# Mutating a minibinder against a bacterial Aha1-like protein

The target is a bacterial Activator of Hsp90 ATPase homologue 1/2-like C-terminal domain-containing protein: MSTTADREVVLSRIIDAPRELVFEAFTEVRHLSRWWGPEGFTTTTRSFEFRVGGVWDFVLHGPDGTDYPEWITWTEIVPPERIAMLHGESRDDPNAFESVLTFEPAGAATRIEMHTVFPTRELRDEAIEKYHAIEAGEQTLGNLAAYLTELVRQGAEG

The starting design is a 94-residue minibinder: SEGELFFRFLVLIAYLRRDVERNGGSSSARFVFTEEDRRRLERFLRRMRRYWRERYGAELDGFRVEDLVSLFERASPDARERFLAFLRAADEAQ

Modelled complex:
Amino acid sequence: MSTTADREVVLSRIIDAPRELVFEAFTEVRHLSRWWGPEGFTTTTRSFEFRVGGVWDFVLHGPDGTDYPEWITWTEIVPPERIAMLHGESRDDPNAFESVLTFEPAGAATRIEMHTVFPTRELRDEAIEKYHAIEAGEQTLGNLAAYLTELVRQGAEG
Amino acid sequence: SEGELFFRFLVLIAYLRRDVERNGGSSSARFVFTEEDRRRLERFLRRMRRYWRERYGAELDGFRVEDLVSLFERASPDARERFLAFLRAADEAQ
């Protein structure tokens, strides 16, 4: 039995854009604010610095008006192929989970994979069962794909 | 900013690739990428390689002049005009 298998969630999607473009959609708040989050969610950023050791400190606003404080530390950046992050509710969240994004070419498109490892099986199960993390992650990647598809459809005019 | 410029370039390249797919990859013999256009593209790519190195400490791969000229020559007239307009604007802003 793998020591991490029962603590993992792996999501992937094909995005009809080159991997450099998919990668760049994570590197500035102006992009993240357009696509990050499940359907109906929005973000307000308190601070953002995209570098190893840098932080995205923000609030995720749910469609029912609930605010979720979010704290992401960028732990690895290998452009344009890989971003790793530690994701919690605050700087020192003991329940923070790790996510690794990879961007692999798939012809002219990109396969993005998000591999998340929770600190414990119980936290993974809670994320899935109570917070619907699989569906939320799929929607988030879907919003990224939709954002980039629309930009590409319009060309470089926007 | 250099980041915005690079992002727009990437969107434009993706747009051109999709445009070529839609028109079956046929080129018009009447559309030639001029020597001046080539010089603008070369200057632009040097600028983007510098941006990438300064931002990430790494070399930007995969945007070869010959490949981009080939892509341009297979694109529709509208897509070509958008590409040339982008290059001219980027060149004038330096």

Binder helix 1 lies across a hydrophobic patch formed by target L21, L151 and V152, with target R30 at one end and D16 at the other. Helix 2 sets W52 and Y56 against target P79 and its neighbours. All structures and binding effects here are computed rather than measured, and may be mistaken. Each trial modifies the parent, meaning the best design so far.

## Trial 1: L to I at position 10

Applied to this binder, L to I at position 10 is predicted to be detrimental to binding. Both side chains rest on target E20 and L21, but binder V11 loses target L151. The beta-branched isoleucine may disturb how helix 1 sits.

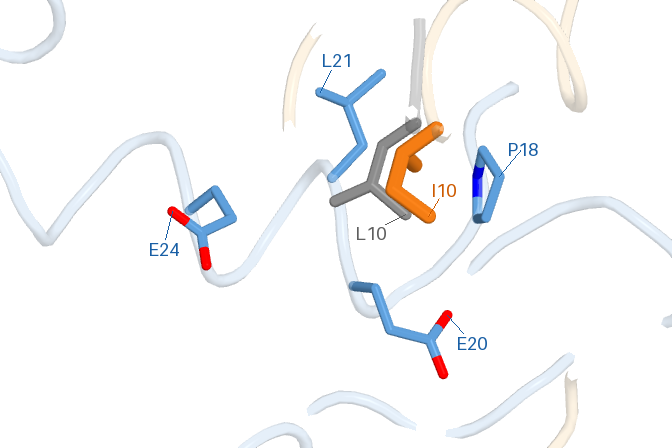
L to I at position 10, with the old side chain gray, the new one orange, and target P18, E20, L21 and E24 blue. In every panel, a dashed line is a polar contact in that particular model; only those that persist from model to model count as bonds in the text.

## Trial 2: R to L at position 18

R to L at position 18 is expected to come out level with the parent. Leucine gives up the salt bridge to target D16 and only grazes target V152, so those contacts seem to be worth little in this background. Arginine stays.

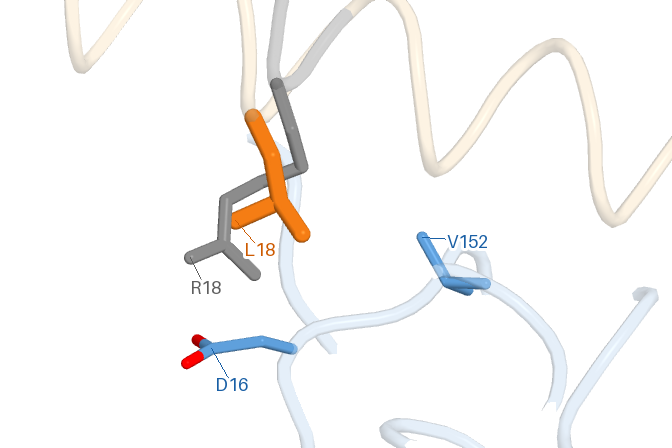
R to L at position 18, beside target D16 and V152.

## Trial 3: V to M at position 11, Y to A at position 15

Helix 1 takes both mutations, and predicted binding is impaired. M11 keeps valine's partners, target L21 and L151, while A15 meets target A156 instead of G155. Either methionine's length or the missing ring could be responsible.

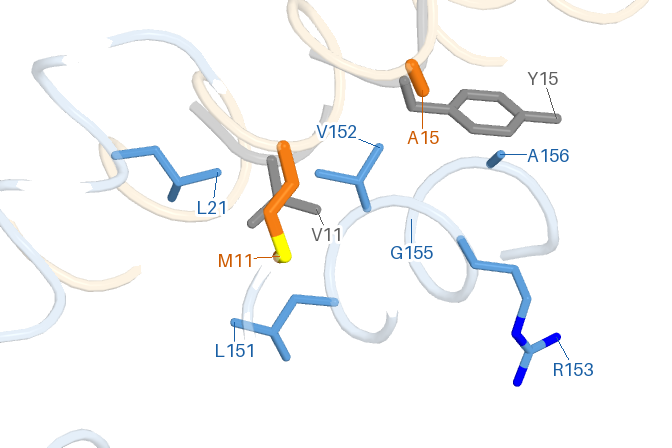
V to M at position 11 and Y to A at position 15, near target L21, L151, G155 and A156.

## Trial 4: E to D at position 4, R to E at position 17

Incorporating these mutations is predicted to boost affinity. D4 keeps the salt bridge to target R30, despite lying near the acidic target E28. Binder R17 only brushes target P18, whereas E17 settles against target A108; binder R18 meanwhile loses its bridge to target D16. Neither mutation can be credited alone, and both are carried forward.

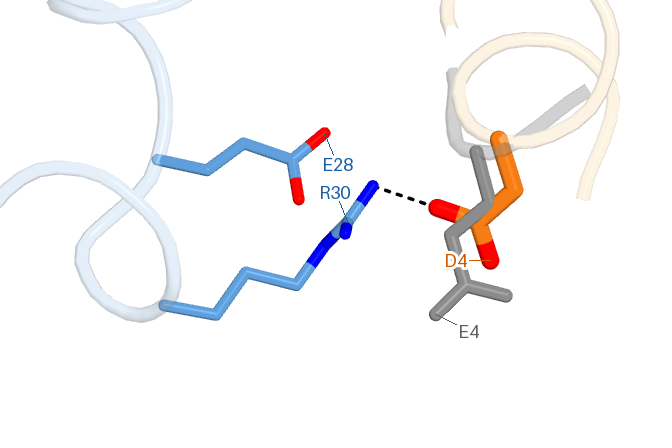
E to D at position 4, beside target E28 and R30.

## Trial 5: R to E at position 88

The modelled complex suggests that R to E at position 88 leaves binding about unchanged. Neither residue on helix 4 engages the target, and binder E17 slips off target A108 without apparent cost. The parent stands.

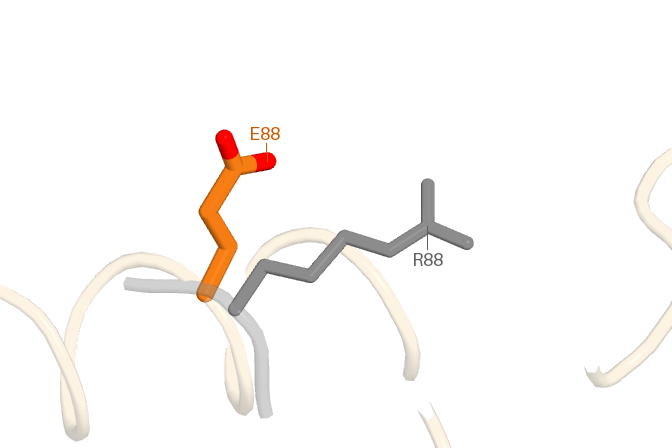
R to E at position 88, with no target residue close enough to draw.

## Trial 6: E to R at position 21

For E to R at position 21, predicted binding is higher. Glutamate has no steady partner, while arginine reaches from helix 1 to form a salt bridge with target D16. Binder R18 also regains its bridge to D16 and its contact with target V152. Replacing an acid with a base near this aspartate probably explains the gain, and R21 joins the parent.

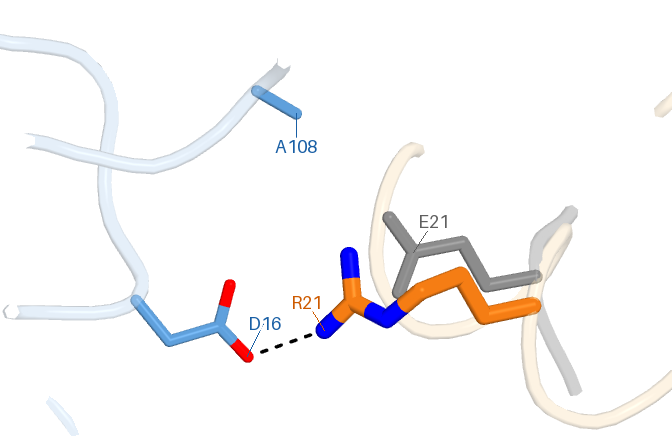
E to R at position 21, near target D16 and A108.

## Trial 7: L to I at position 10, R to H at position 21

This pair is predicted to be severely detrimental to binding. I10 still touches target E20 and L21, but the shorter, mostly neutral H21 loses target D16, as does binder R18. Isoleucine is already unfavorable alone, and losing both bridges plausibly deepens the damage.

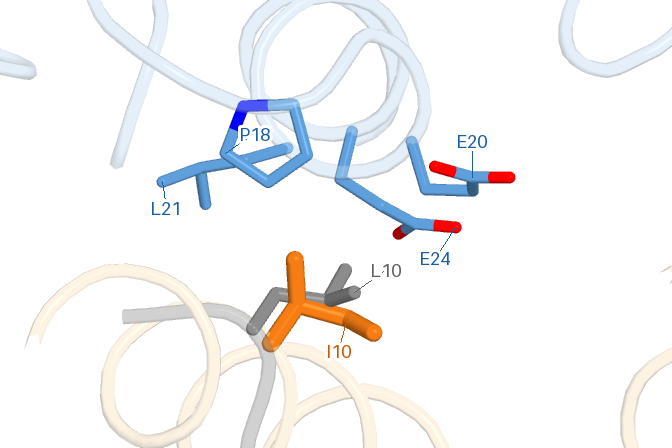
L to I at position 10, among target P18, E20, L21 and E24.

## Trial 8: L to F at position 10, L to V at position 60

These mutations are expected to finish level with the parent, and are not kept. F10 covers target E20 and L21 as leucine does, while loop residue V60 sits more fully against E20. Position 10 appears to have room for a ring, although V60 could mask a cost.

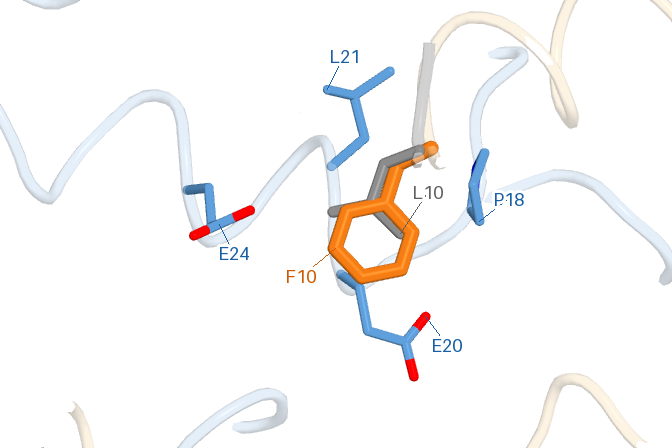
L to F at position 10, facing target E20 and L21.

## Trial 9: R to A at position 82

The binder takes R to A at position 82, with no net effect on computed binding. This helix 4 position loses its contact with target A156, which therefore looks peripheral. The parent retains arginine.

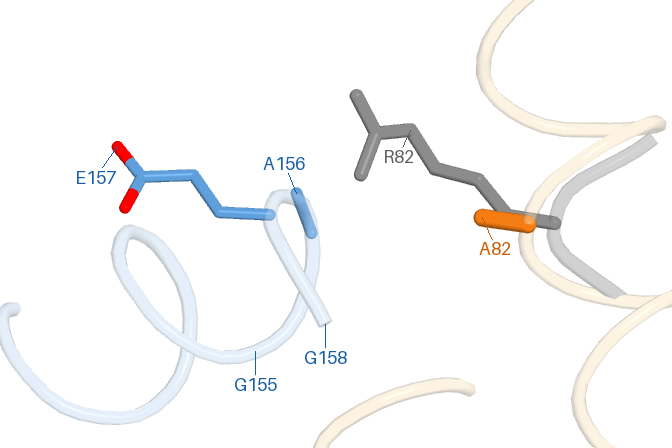
R to A at position 82, near target G155 through G158.

## Trial 10: D to W at position 4

Incorporating D to W at position 4 is predicted to reduce affinity sharply. Tryptophan lies against target R30 but cannot make aspartate's salt bridge. That charge pair apparently outweighs any relief from removing an acid near target E28, and the indole's bulk may also hurt.

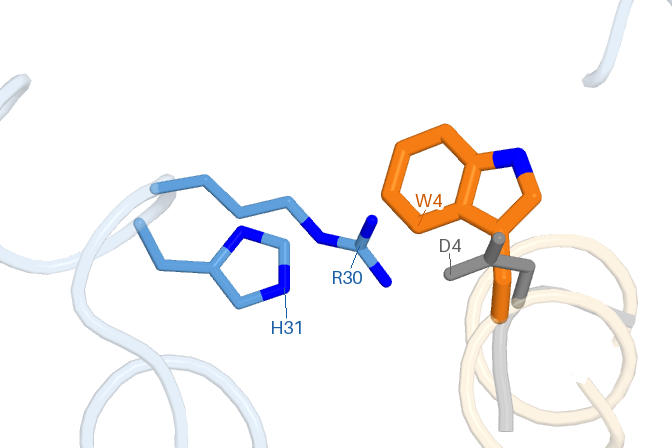
D to W at position 4, beside target R30 and H31.

## Trial 11: Y to L at position 56, R to Y at position 82

The modelled complex suggests that these mutations hardly change binding, so the parent stays. On helix 2, L56 keeps target P79 but loses F23 and the hydrogen bond to E24. Y82 trades target A156 for a hydrogen bond to the G155 backbone, and binder R55 bridges to target E24. Gains may be offsetting losses.

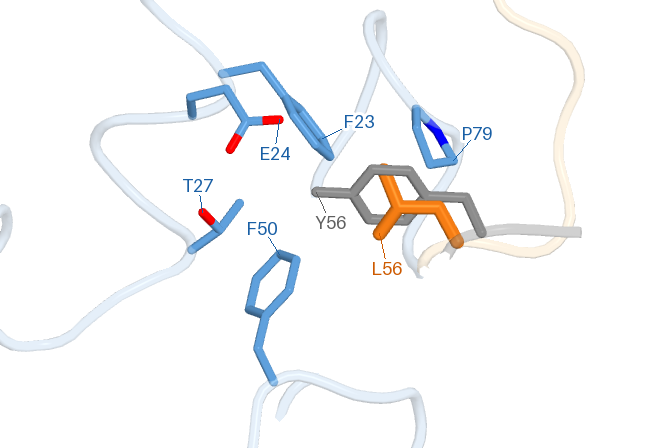
Y to L at position 56, near target F23, E24 and P79.

## Trial 12: E to D at position 17, R to G at position 55

For this pair, predicted binding is lower. The shorter D17 scarcely reaches target A108, G55 loses arginine's light contact with target T27 and F50, and binder R18 fits less closely against target D16. Glycine may also destabilize helix 2, but the effects cannot be separated.

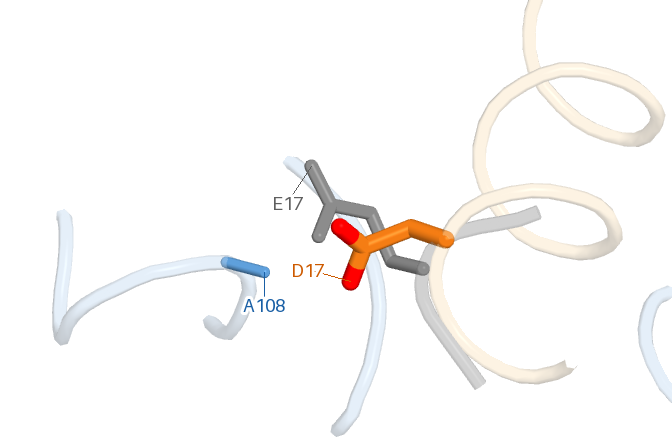
E to D at position 17, beside target A108.

## Trial 13: F to I at position 7, R to K at position 18

Together these mutations are predicted to harm binding. Binder F7 spans target L21, E24, H31 and L151, while isoleucine reaches only the first two. K18 still touches target D16, but loses the salt bridge, the contact with target V152, and the hydrogen bonds to target T149 and the D16 backbone. Either set of losses could matter.

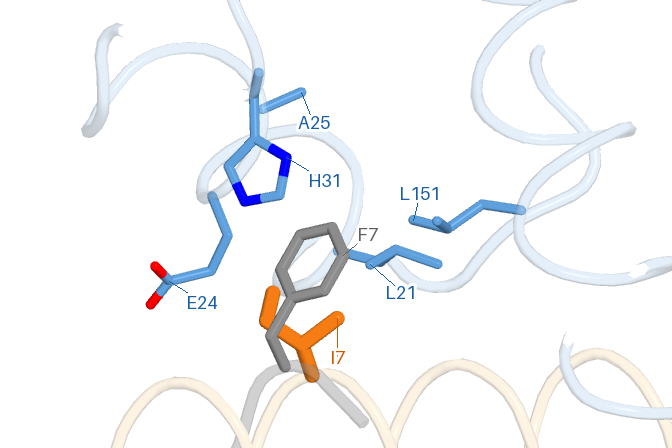
F to I at position 7, among target L21, E24, H31 and L151.

## Trial 14: R to K at position 18, Y to F at position 56

This variant is expected to fall behind the parent. K18 holds no lasting contact, and F56 keeps target F23 and P79 but lacks the hydroxyl that bonds to E24. New interactions from binder R55 to target E24 and T27 do not rescue it. Lysine is shared with the previous trial, which casts suspicion on it without isolating it.

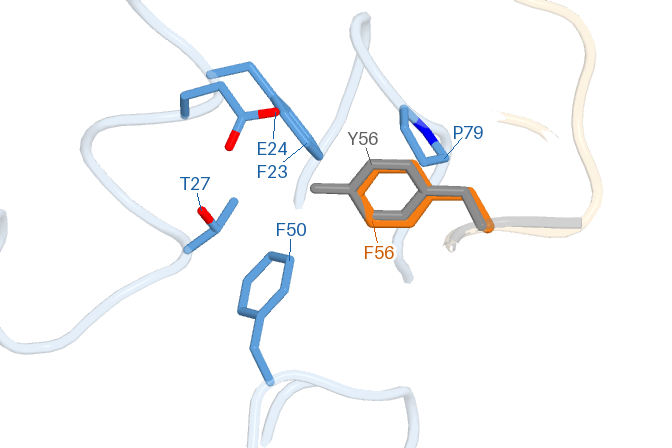
Y to F at position 56, near target F23, E24 and P79.

## Trial 15: E to M at position 17, V to A at position 65

The binder takes both mutations with no net predicted effect, and neither is kept. M17 rests on target A108 as glutamate does, and position 65, on helix 3, stays off the target. A negative charge at position 17 seems dispensable.

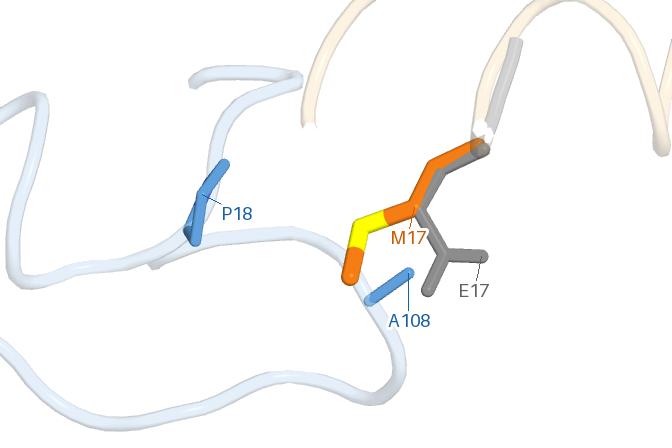
E to M at position 17, beside target P18 and A108.

## Trial 16: G to A at position 62, F to Y at position 72

Incorporating this pair is predicted to raise affinity, and both enter the parent. Loop residue A62 now grazes target E20, position 72 on helix 3 remains outside the interface, and binder R82 gains a hydrogen bond to the target G155 backbone. These modest changes do not clearly explain the gain; a steadier binder fold is one possibility.

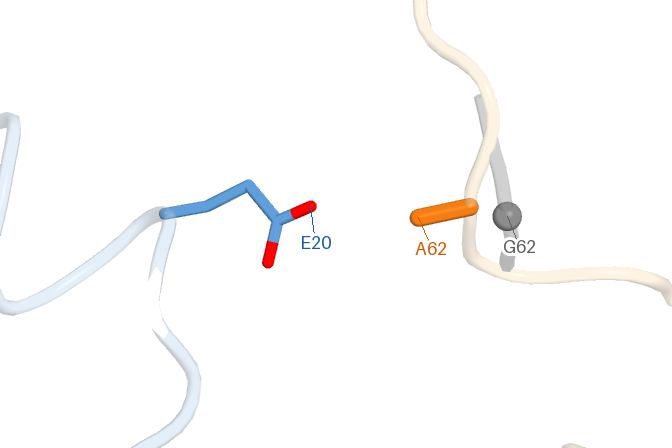
G to A at position 62, near target E20.

## Trial 17: F to V at position 6, S to G at position 76

The modelled complex suggests that these mutations leave binding much the same, and the parent stands. V6 loses a glancing contact with target E24, and loop position 76 has no partner either way. Binder R18 lets go of target D16, perhaps tolerably because binder R21 still pairs with it.

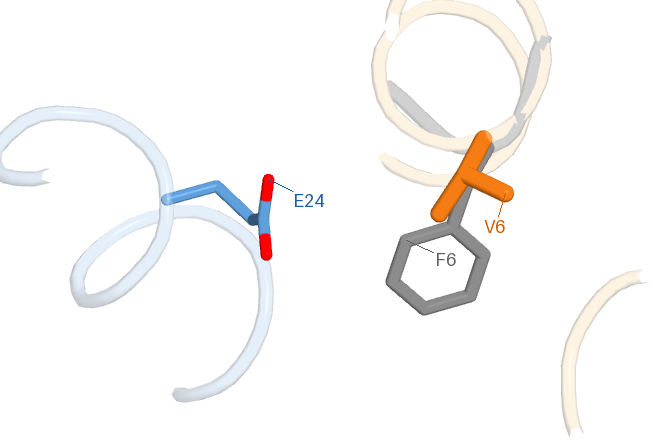
F to V at position 6, beside target E24.

## Trial 18: D to L at position 4, V to R at position 11

For these mutations, predicted binding is far lower. L4 loses the salt bridge to target R30. R11 keeps target L21 and L151 and hydrogen bonds to the L151 backbone, but leaves V152 and brings a charge into the hydrophobic patch. Both plausibly hurt, and the lost bridge echoes trial 10.

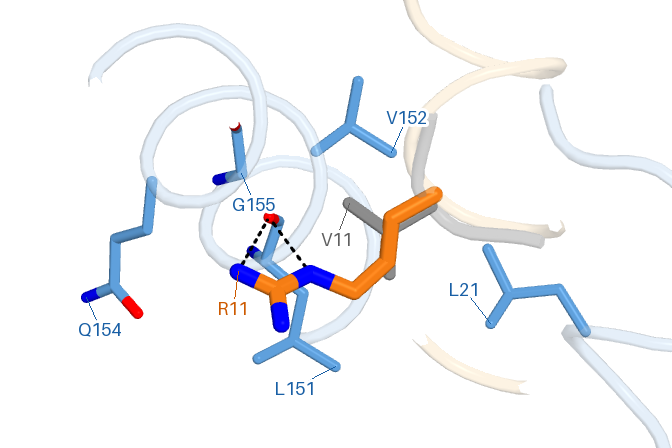
V to R at position 11, among target L21, L151 and V152.

## The final design

The best design comes from trial 16 and is predicted to bind far better than the start, with a confidently modelled interface. It carries E to D at position 4, R to E at position 17, E to R at position 21, G to A at position 62 and F to Y at position 72.

Its sequence is: SEGDLFFRFLVLIAYLERDVRRNGGSSSARFVFTEEDRRRLERFLRRMRRYWRERYGAELDAFRVEDLVSLYERASPDARERFLAFLRAADEAQ

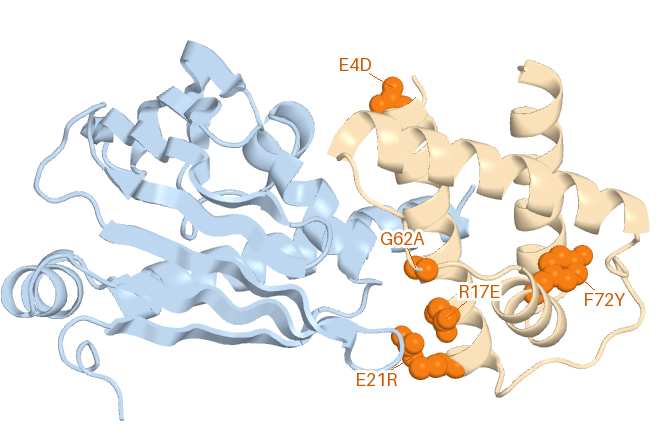
The final complex, with the target pale blue, the binder pale orange, and side chains that differ from the start as orange spheres.

## What this target wants

The predictions favor a helix with a hydrophobic middle and complementary charges at its ends. An acid at binder position 4 pairs with target R30, and arginine at 21 pairs with target D16, supported by arginine at 18. Between them, binder F7, L10, V11 and Y15 cover the patch around target L21, L151 and V152. Binder W52 and Y56 add aromatic packing around target P79, while positions 82 and 88 look tolerant.

The predictions argue against hydrophobic replacements at position 4 and isoleucine at 10. On the weaker evidence of paired mutations, they also discourage isoleucine at 7, long or charged side chains at 11, lysine at 18, histidine at 21 and glycine at 55.